The target was a Knr4/Smi1-like domain-containing protein from Actinokineospora: MRDDVDDFFDLFEAKIRQWRPDGAFAGLTDAEIEAVRAAQGVSALPAYYIGFLRRMGREAGAFLVGTDIFHPRILEVPEGARELLAENDESHLLPDGAVVFALHQGYMAYWFDPNPTDNPRVHLYVEGRDAVREWPSFTEFLLDELAG

The starting design was a 73-residue minibinder: RKLRSTYLKELLKRLGIEVPEDAEAEEVGEAIKKYLEENGTEEIKKEIKSYFEKHKESKYYAEIYEIIKEELE

Computed backbone of the complex, before any changes:
Amino acid sequence: MRDDVDDFFDLFEAKIRQWRPDGAFAGLTDAEIEAVRAAQGVSALPAYYIGFLRRMGREAGAFLVGTDIFHPRILEVPEGARELLAENDESHLLPDGAVVFALHQGYMAYWFDPNPTDNPRVHLYVEGRDAVREWPSFTEFLLDELAG
Amino acid sequence: RKLRSTYLKELLKRLGIEVPEDAEAEEVGEAIKKYLEENGTEEIKKEIKSYFEKHKESKYYAEIYEIIKEELE
Repeated sequence: MRDDVDDFFDLFEAKIRQWRPDGAFAGLTDAEIEAVRAAQGVSALPAYYIGFLRRMGREAGAFLVGTDIFHPRILEVPEGARELLAENDESHLLPDGAVVFALHQGYMAYWFDPNPTDNPRVHLYVEGRDAVREWPSFTEFLLDELAG
Repeated sequence: RKLRSTYLKELLKRLGIEVPEDAEAEEVGEAIKKYLEENGTEEIKKEIKSYFEKHKESKYYAEIYEIIKEELE
């Protein structure tokens, strides 16, 4: 389980460096990861999301610069996403217990379903669009975002 | 609607445009408009235009764009 997570992020970090060789990776401490869990109001975080946070939850080189996915901004993202959906009368789209792991430019919200698996499905809400986009897993989301 | 985007906040900071922490779109738009009237080189205008056009789906960004668009032409 841990070996699979570490294997993925070893590969993924190499892909980021191949795309943009400069920049630093910085991860979160166990205490900071616990703060993320507590801010989400959930009993557990997915294993692959913990892997992301531990390896690059503070900084991932040039990857995802401009997206609120990194600590400390990530602590405010769940509230920001619920405000966004409420402002648009679409709160019903974001389930209670969802893990809202990113907010892009203040109008694009990304989340995992409640009670997620280790490598969960990703949903994307975009203000002004009719449909929520999905990826089958967090790792597929990450690879797709890097490919651009 | 309030200023939520880290990227927009950092853009404003880089340009030296001060706005309240929870600035509404009108406040941000007026601050950018004033900045462009005094400092709007073609390079800066192109950067700002490209950024806001990319995010027009957002009501927040669309409101700002409507305030600043004459200065971008």

The site centred on the target's Gln105 and neighbouring Tyr107. Around them lay an acidic helix bearing Glu83 and Glu87, a patch formed by Asp68 and Arg73, and a loop running from Glu127 to Arg129. The binder laid its basic N-terminus along the acidic helix and surrounded Gln105 with Ser5, Tyr7, Tyr51, His55 and Tyr61.

The structures were computed, as was every verdict on whether binding rose, fell or held; nothing was measured. Each candidate was made from, and compared with, the best design so far, called the reference. All mutations were in the binder.

The first candidate, Tyr7Leu with Lys59Met, was predicted to bind worse. Tyr7 had rested against the target's Gln105, while Lys59 only grazed Asn88 and Glu127. The candidate could not be placed reliably on the target, so the loss of the aromatic ring is a plausible cause but an unconfirmed one.

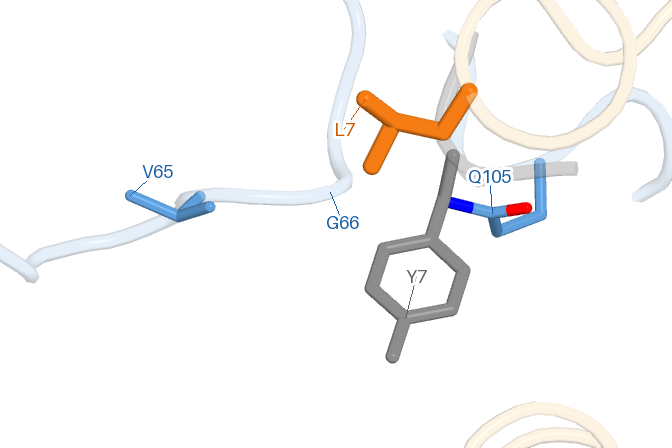
Tyr7Leu near the target's Val65, Gly66 and Gln105, with the old side chain in gray, the new one in orange and target residues in blue. The close-ups each come from a single predicted structure, whose polar contacts are dashed; some don't hold up in repeat predictions, and the text doesn't count them.

Arg1Glu with Ser5Ala was also predicted to bind worse, and its position on the target was uncertain. Arg1 had touched the target's Glu87, hydrogen-bonded to Asn88 and formed a salt bridge with Glu127, so a glutamate there would probably be repelled. Alanine, meanwhile, lacks the hydroxyl through which Ser5 had bonded to Gln105.

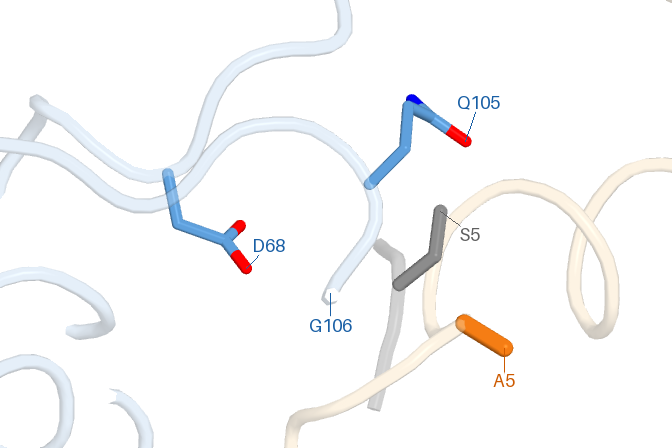
Ser5Ala beside the target's Asp68, Gln105 and Gly106.

With Glu57Leu alone, the binder was predicted to bind better, and this became the reference. Glu57 had formed a salt bridge with the target's Arg129, and leucine simply lay against that arginine. The bridge was evidently dispensable, perhaps because the target's Glu127 was also nearby and made this loop a poor neighbour for an acid.

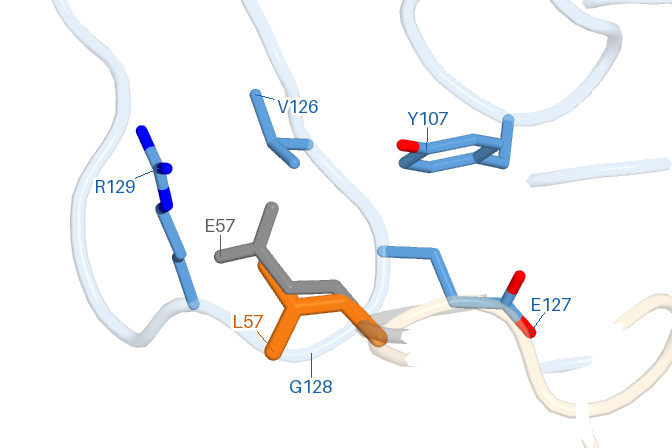
Glu57Leu beside the target's Tyr107 and Val126 to Arg129.

Combining Arg4Tyr and Ser5Asn gave a candidate predicted to bind worse. Arg4 had made salt bridges with the target's Glu83 and Glu87, leaned on Leu84 and hydrogen-bonded to the Gly106 backbone, while Ser5 had bonded to Gln105. Tyrosine cannot replace those charge pairs, but no dependable complex emerged to separate the two effects.

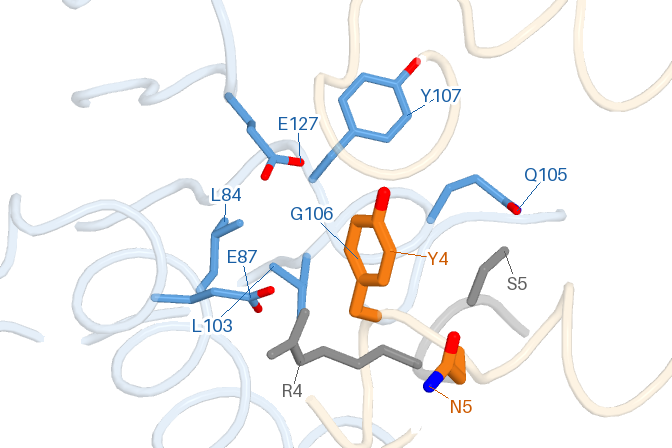
Arg4Tyr and Ser5Asn among target residues including Leu84, Glu87, Gln105 and Gly106.

Lys34Glu and Leu57Asp together were predicted to bind worse, again without a trustworthy binding mode. Lys34, in the binder's second helix, had no lasting contact with the target, whereas Leu57 had rested on Arg129. Returning an acid to position 57 seemed the likelier cause, though the distant charge reversal may have contributed.

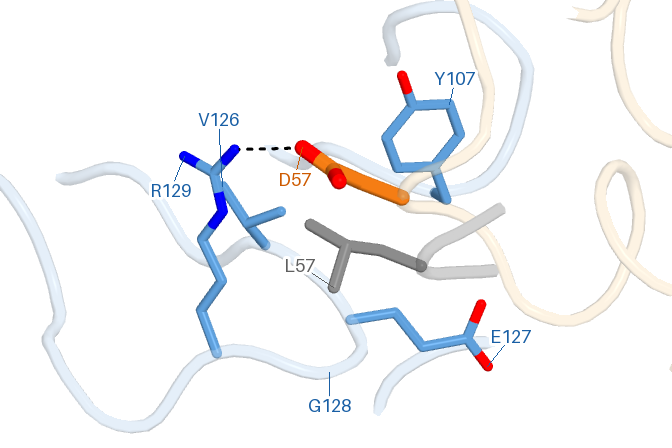
Leu57Asp next to the target's Tyr107, Glu127, Gly128 and Arg129.

The candidate carrying Lys9Arg and Ile32Leu was predicted to bind far better, and both mutations were kept. Lys9, in the first helix, had made no persistent contact in the reference, but Arg9 lay against the target's Arg73. Despite their like charges, arginines can stack their flat guanidinium groups, especially with an acid nearby, and the binder's Glu21 now formed a salt bridge with Arg73. Thr6 also gained a backbone hydrogen bond to the target's Asp68, while Arg1 lost its bridge to Glu127 and Arg4 its bond to Gly106. Residue 32 stayed off the interface, but could have helped through the binder's core, so the credit could not be assigned.

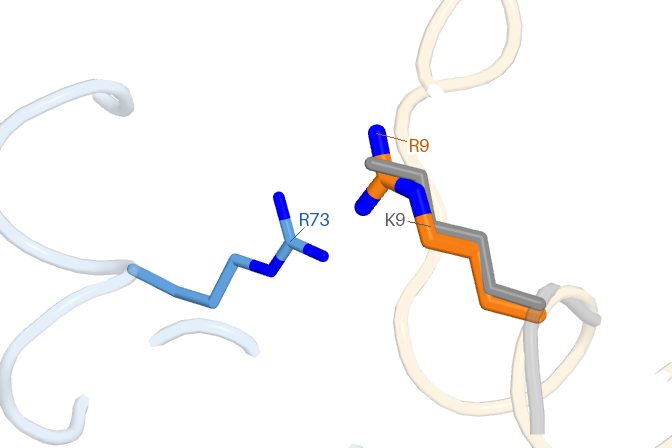
Lys9Arg beside the target's Arg73.

Next came Glu21Asp with Leu57Ser, which was predicted to bind better and became the reference. The shorter acid, in a binder loop, preserved the salt bridge with the target's Arg73. Leu57 had lain on Gly128 and Arg129; serine kept the Gly128 contact and hydrogen-bonded to the Glu127 backbone. A small polar group appeared to suit that exposed main chain, although either mutation might have supplied the gain.

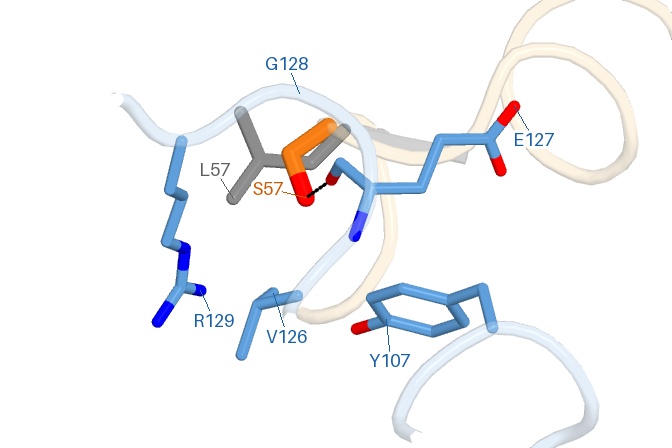
Leu57Ser against the target's Glu127, Gly128 and Arg129.

Ser5Asn paired with Thr6Ser was predicted to bind far worse. Asn5 retained the contacts with the target's Gln105 and added a bond to its backbone. Ser6 kept the hydrogen bonds to Asp68 but, lacking threonine's methyl group, no longer touched Gly66. Elsewhere, Tyr51 lost its packing on Gln105, Tyr61 its bond to that residue's backbone, and Lys2 its salt bridge with the target's Glu83.

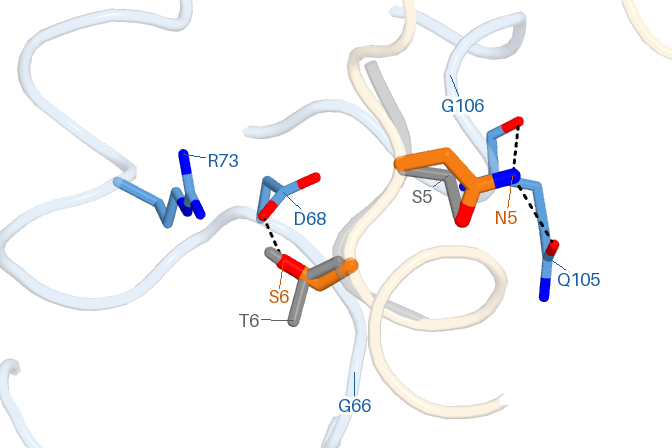
Thr6Ser and Ser5Asn with the target's Gly66, Asp68, Arg73, Gln105 and Gly106.

Ser5Asn by itself was likewise predicted to bind far worse, so the threonine change was not needed for such a loss. Asparagine bonded to the target's Gln105 backbone in place of serine's side-chain bond, and neither Tyr51 nor Tyr61 remained packed against Gln105. Arg1 gained salt bridges with Glu87 and Glu127, while Lys2 lost its own. The larger residue seemed to crowd the tyrosines around the glutamine.

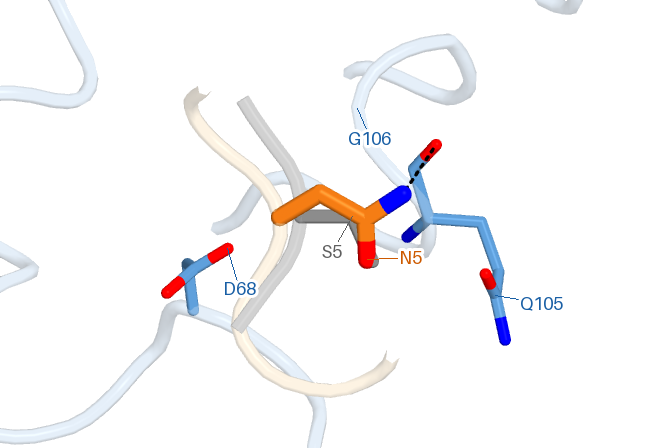
Ser5Asn near the target's Asp68, Gln105 and Gly106.

Tyr61His, at the start of the fourth helix, gave a binder predicted to bind worse. The tyrosine had hydrogen-bonded to both the backbone and side chain of the target's Gln105. Histidine still lay against Gln105 and Tyr107 but made neither bond, presumably for lack of reach in this arrangement. Thr6's backbone bond to Asp68 and Ser58's bond to Glu127 disappeared too.

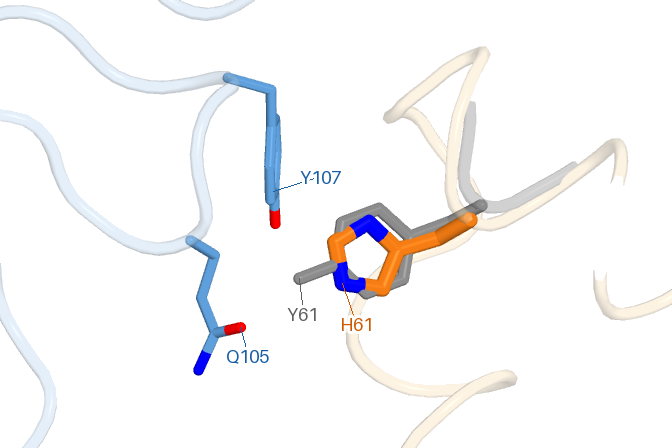
Tyr61His against the target's Gln105 and Tyr107.

When Arg9Tyr was combined with His55Glu, the candidate was predicted to bind far worse and had no well-defined placement. Arg9 had rested on the target's Arg73, and His55, in the third helix, had packed against Gln105 and Tyr107 while hydrogen-bonding to the latter. Exchanging that ring for a charge near an acidic surface was probably costly, though the share due to Tyr9 was unknown.

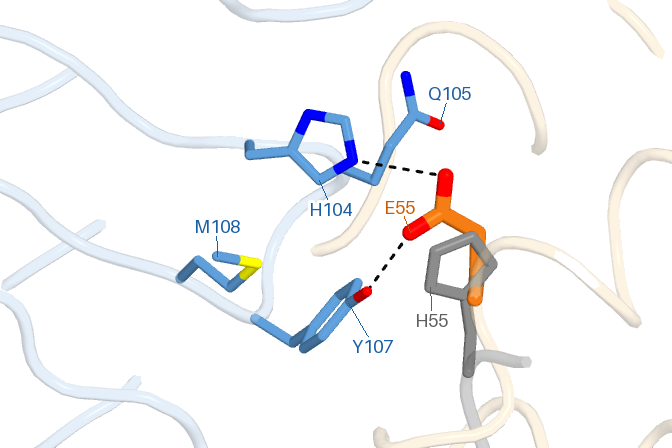
His55Glu beside the target's His104, Gln105, Tyr107 and Met108.

Arg1Glu with His55Asn was predicted to bind far worse as well, with no credible complex to inspect. Arg1 had only brushed the target's Glu87 and Glu127 in this reference, but reversing its charge could still introduce repulsion. Asparagine can mimic some of histidine's hydrogen bonding, yet offers less surface to Gln105 and Tyr107.

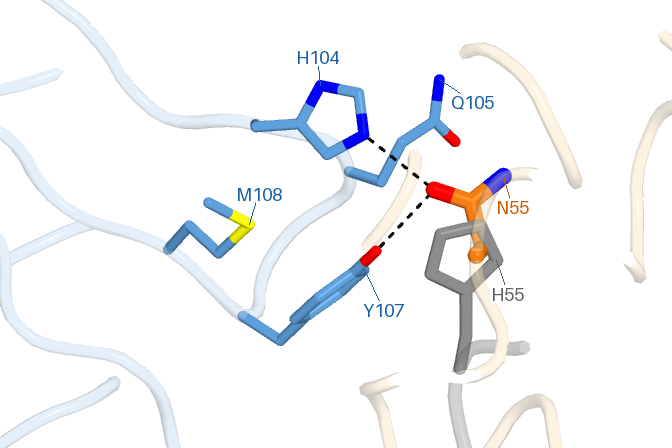
His55Asn beside the target's His104, Gln105, Tyr107 and Met108.

The pairing of Arg1Leu and Ser58Ala was predicted to bind worse. Leu1 packed against the target's Glu87, which the arginine had scarcely reached, but offered no charge attraction. Ala58 stayed on Tyr107 and gave up serine's hydrogen bond to Glu127. New bonds from Arg4 to the Gly106 backbone and from Lys59 to the Glu87 backbone apparently did not compensate.

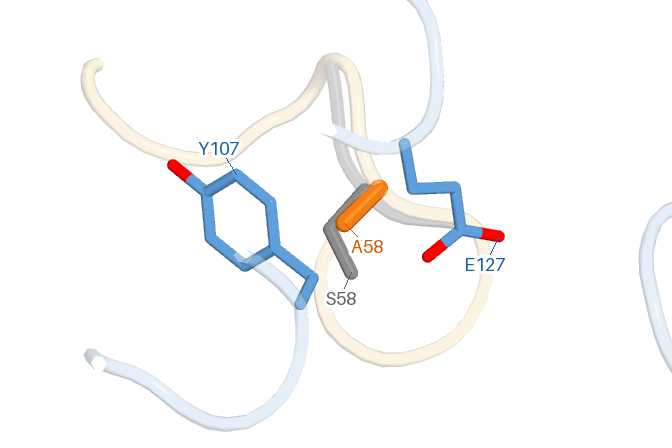
Ser58Ala with the target's Tyr107 and Glu127.

Ser57Glu, which restored the starting residue, was predicted to bind far worse. The salt bridge with the target's Arg129 returned, at the expense of serine's bond to the Glu127 backbone and its contact with Gly128. Arg1 regained a bridge to Glu127, and Thr6 came away from Gly66. As a single mutation, this showed most clearly that the predictions preferred serine's main-chain contacts here to a charge pair.

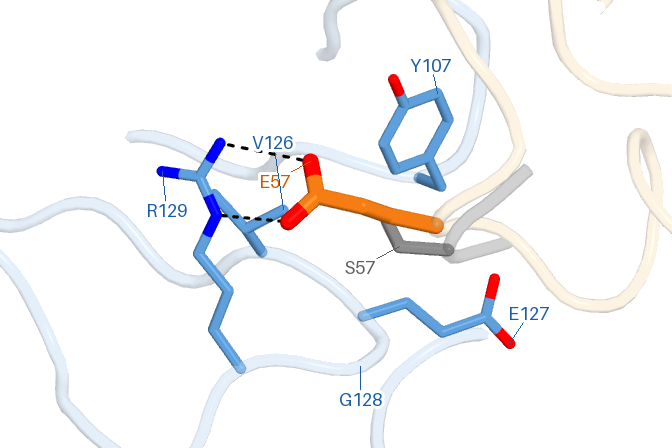
Ser57Glu beside the target's Tyr107 and Val126 to Arg129.

Arg9Gln and Tyr61Trp produced a candidate predicted to bind far worse. Gln9 did not maintain the contact with the target's Arg73, and Trp61 made only glancing contact with Gln105, losing the tyrosine's hydrogen bonds and its packing on Tyr107. The binder shifted: Arg1 settled onto Glu83, Leu84 and Glu87, while Lys2 and Arg4 lost their bridges to Glu83. The indole may have been too bulky, though the lost arginine could matter as much.

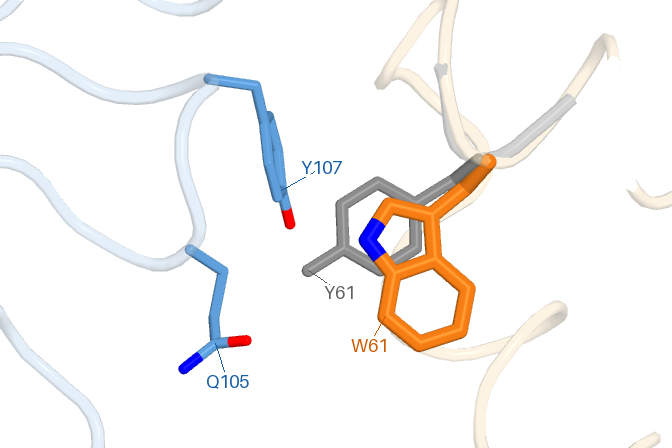
Tyr61Trp near the target's Gln105 and Tyr107.

Ser5Asn together with Tyr61His was predicted to bind better and became the reference, although each had fared worse alone. Asn5 now hydrogen-bonded to both the backbone and side chain of the target's Gln105. His61 packed on Gln105 and Tyr107 and also bonded to the glutamine's side chain. The smaller ring probably made room for asparagine, which took over the backbone bond that Tyr61 had supplied. Arg1 gained salt bridges with Glu87 and Glu127, while the links from Lys2 to Glu83, Arg4 to Glu87 and Ser58 to Glu127 were lost.

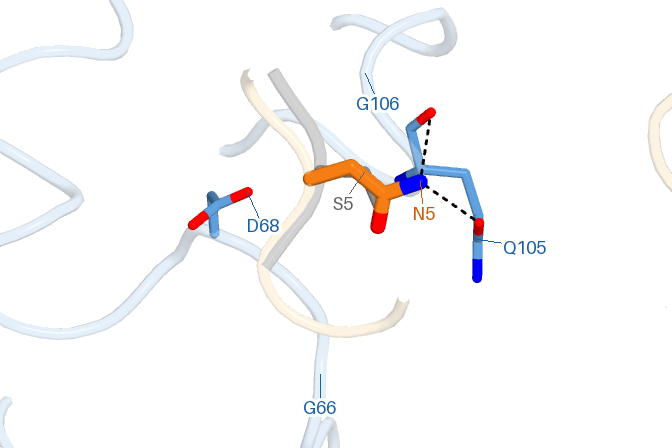
Ser5Asn with the target's Gly66, Asp68, Gln105 and Gly106.

Arg1Trp with Ser58Glu was predicted to bind far worse, and could not be positioned with confidence. Tryptophan removed the charge that had paired with the target's Glu87 and Glu127. Ser58 had sat against Tyr107, and a glutamate there would probably bring an unwelcome negative charge close to Glu127.

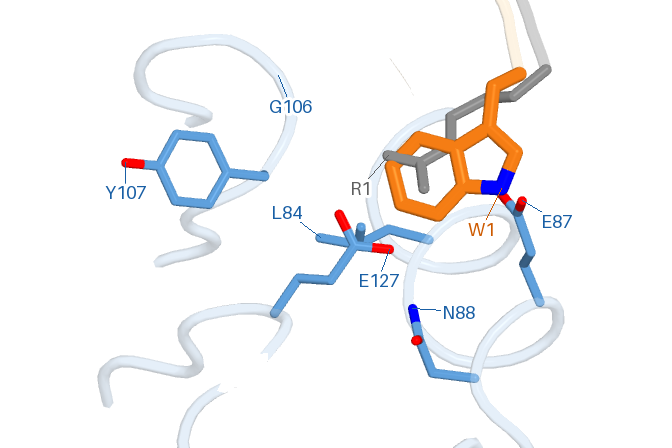
Arg1Trp, with the variant laid onto the earlier design's pose, among target residues including Glu87, Asn88 and Glu127.

The best design was therefore the candidate that combined Ser5Asn and Tyr61His, carrying forward Lys9Arg, Glu21Asp, Ile32Leu and serine at position 57. It was predicted to bind far better than the start, with a confidently modelled interface.

Its sequence was: RKLRNTYLRELLKRLGIEVPDDAEAEEVGEALKKYLEENGTEEIKKEIKSYFEKHKSSKYHAEIYEIIKEELE

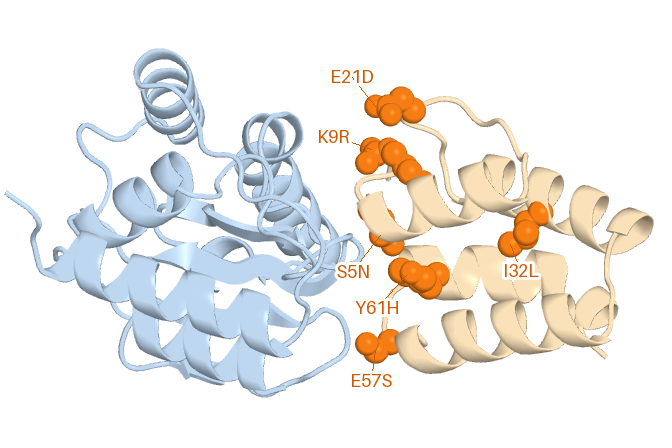
The whole final complex, with the target in pale blue, the binder in pale orange and the side chains that differ from the start as orange spheres.

The predictions favored a close-fitting ring of polar and aromatic side chains around the target's Gln105 and Tyr107, supplied by binder residues Asn5, Tyr7, Tyr51, His55 and His61. Positions 5 and 61 were best chosen together: asparagine with histidine did best, serine with tyrosine came next, and the mixed pairs did worse. Arginines at binder positions 1 and 4 suited the target's acidic helix and Glu127. Thr6 served the target's Gly66 and Asp68, Arg9 and an acid at position 21 engaged its Arg73, and a small, neutral hydrogen-bonding residue at position 57 suited the backbone of its Glu127 loop.

The clearest thing to avoid was an acid at binder position 57, even with a salt bridge on offer. Acids at positions 1, 55 and 58, tryptophan at 61, and replacement of Arg1, Arg4, Tyr7, Arg9 or His55 also went with weaker predicted binding, though each was seen only alongside a second mutation.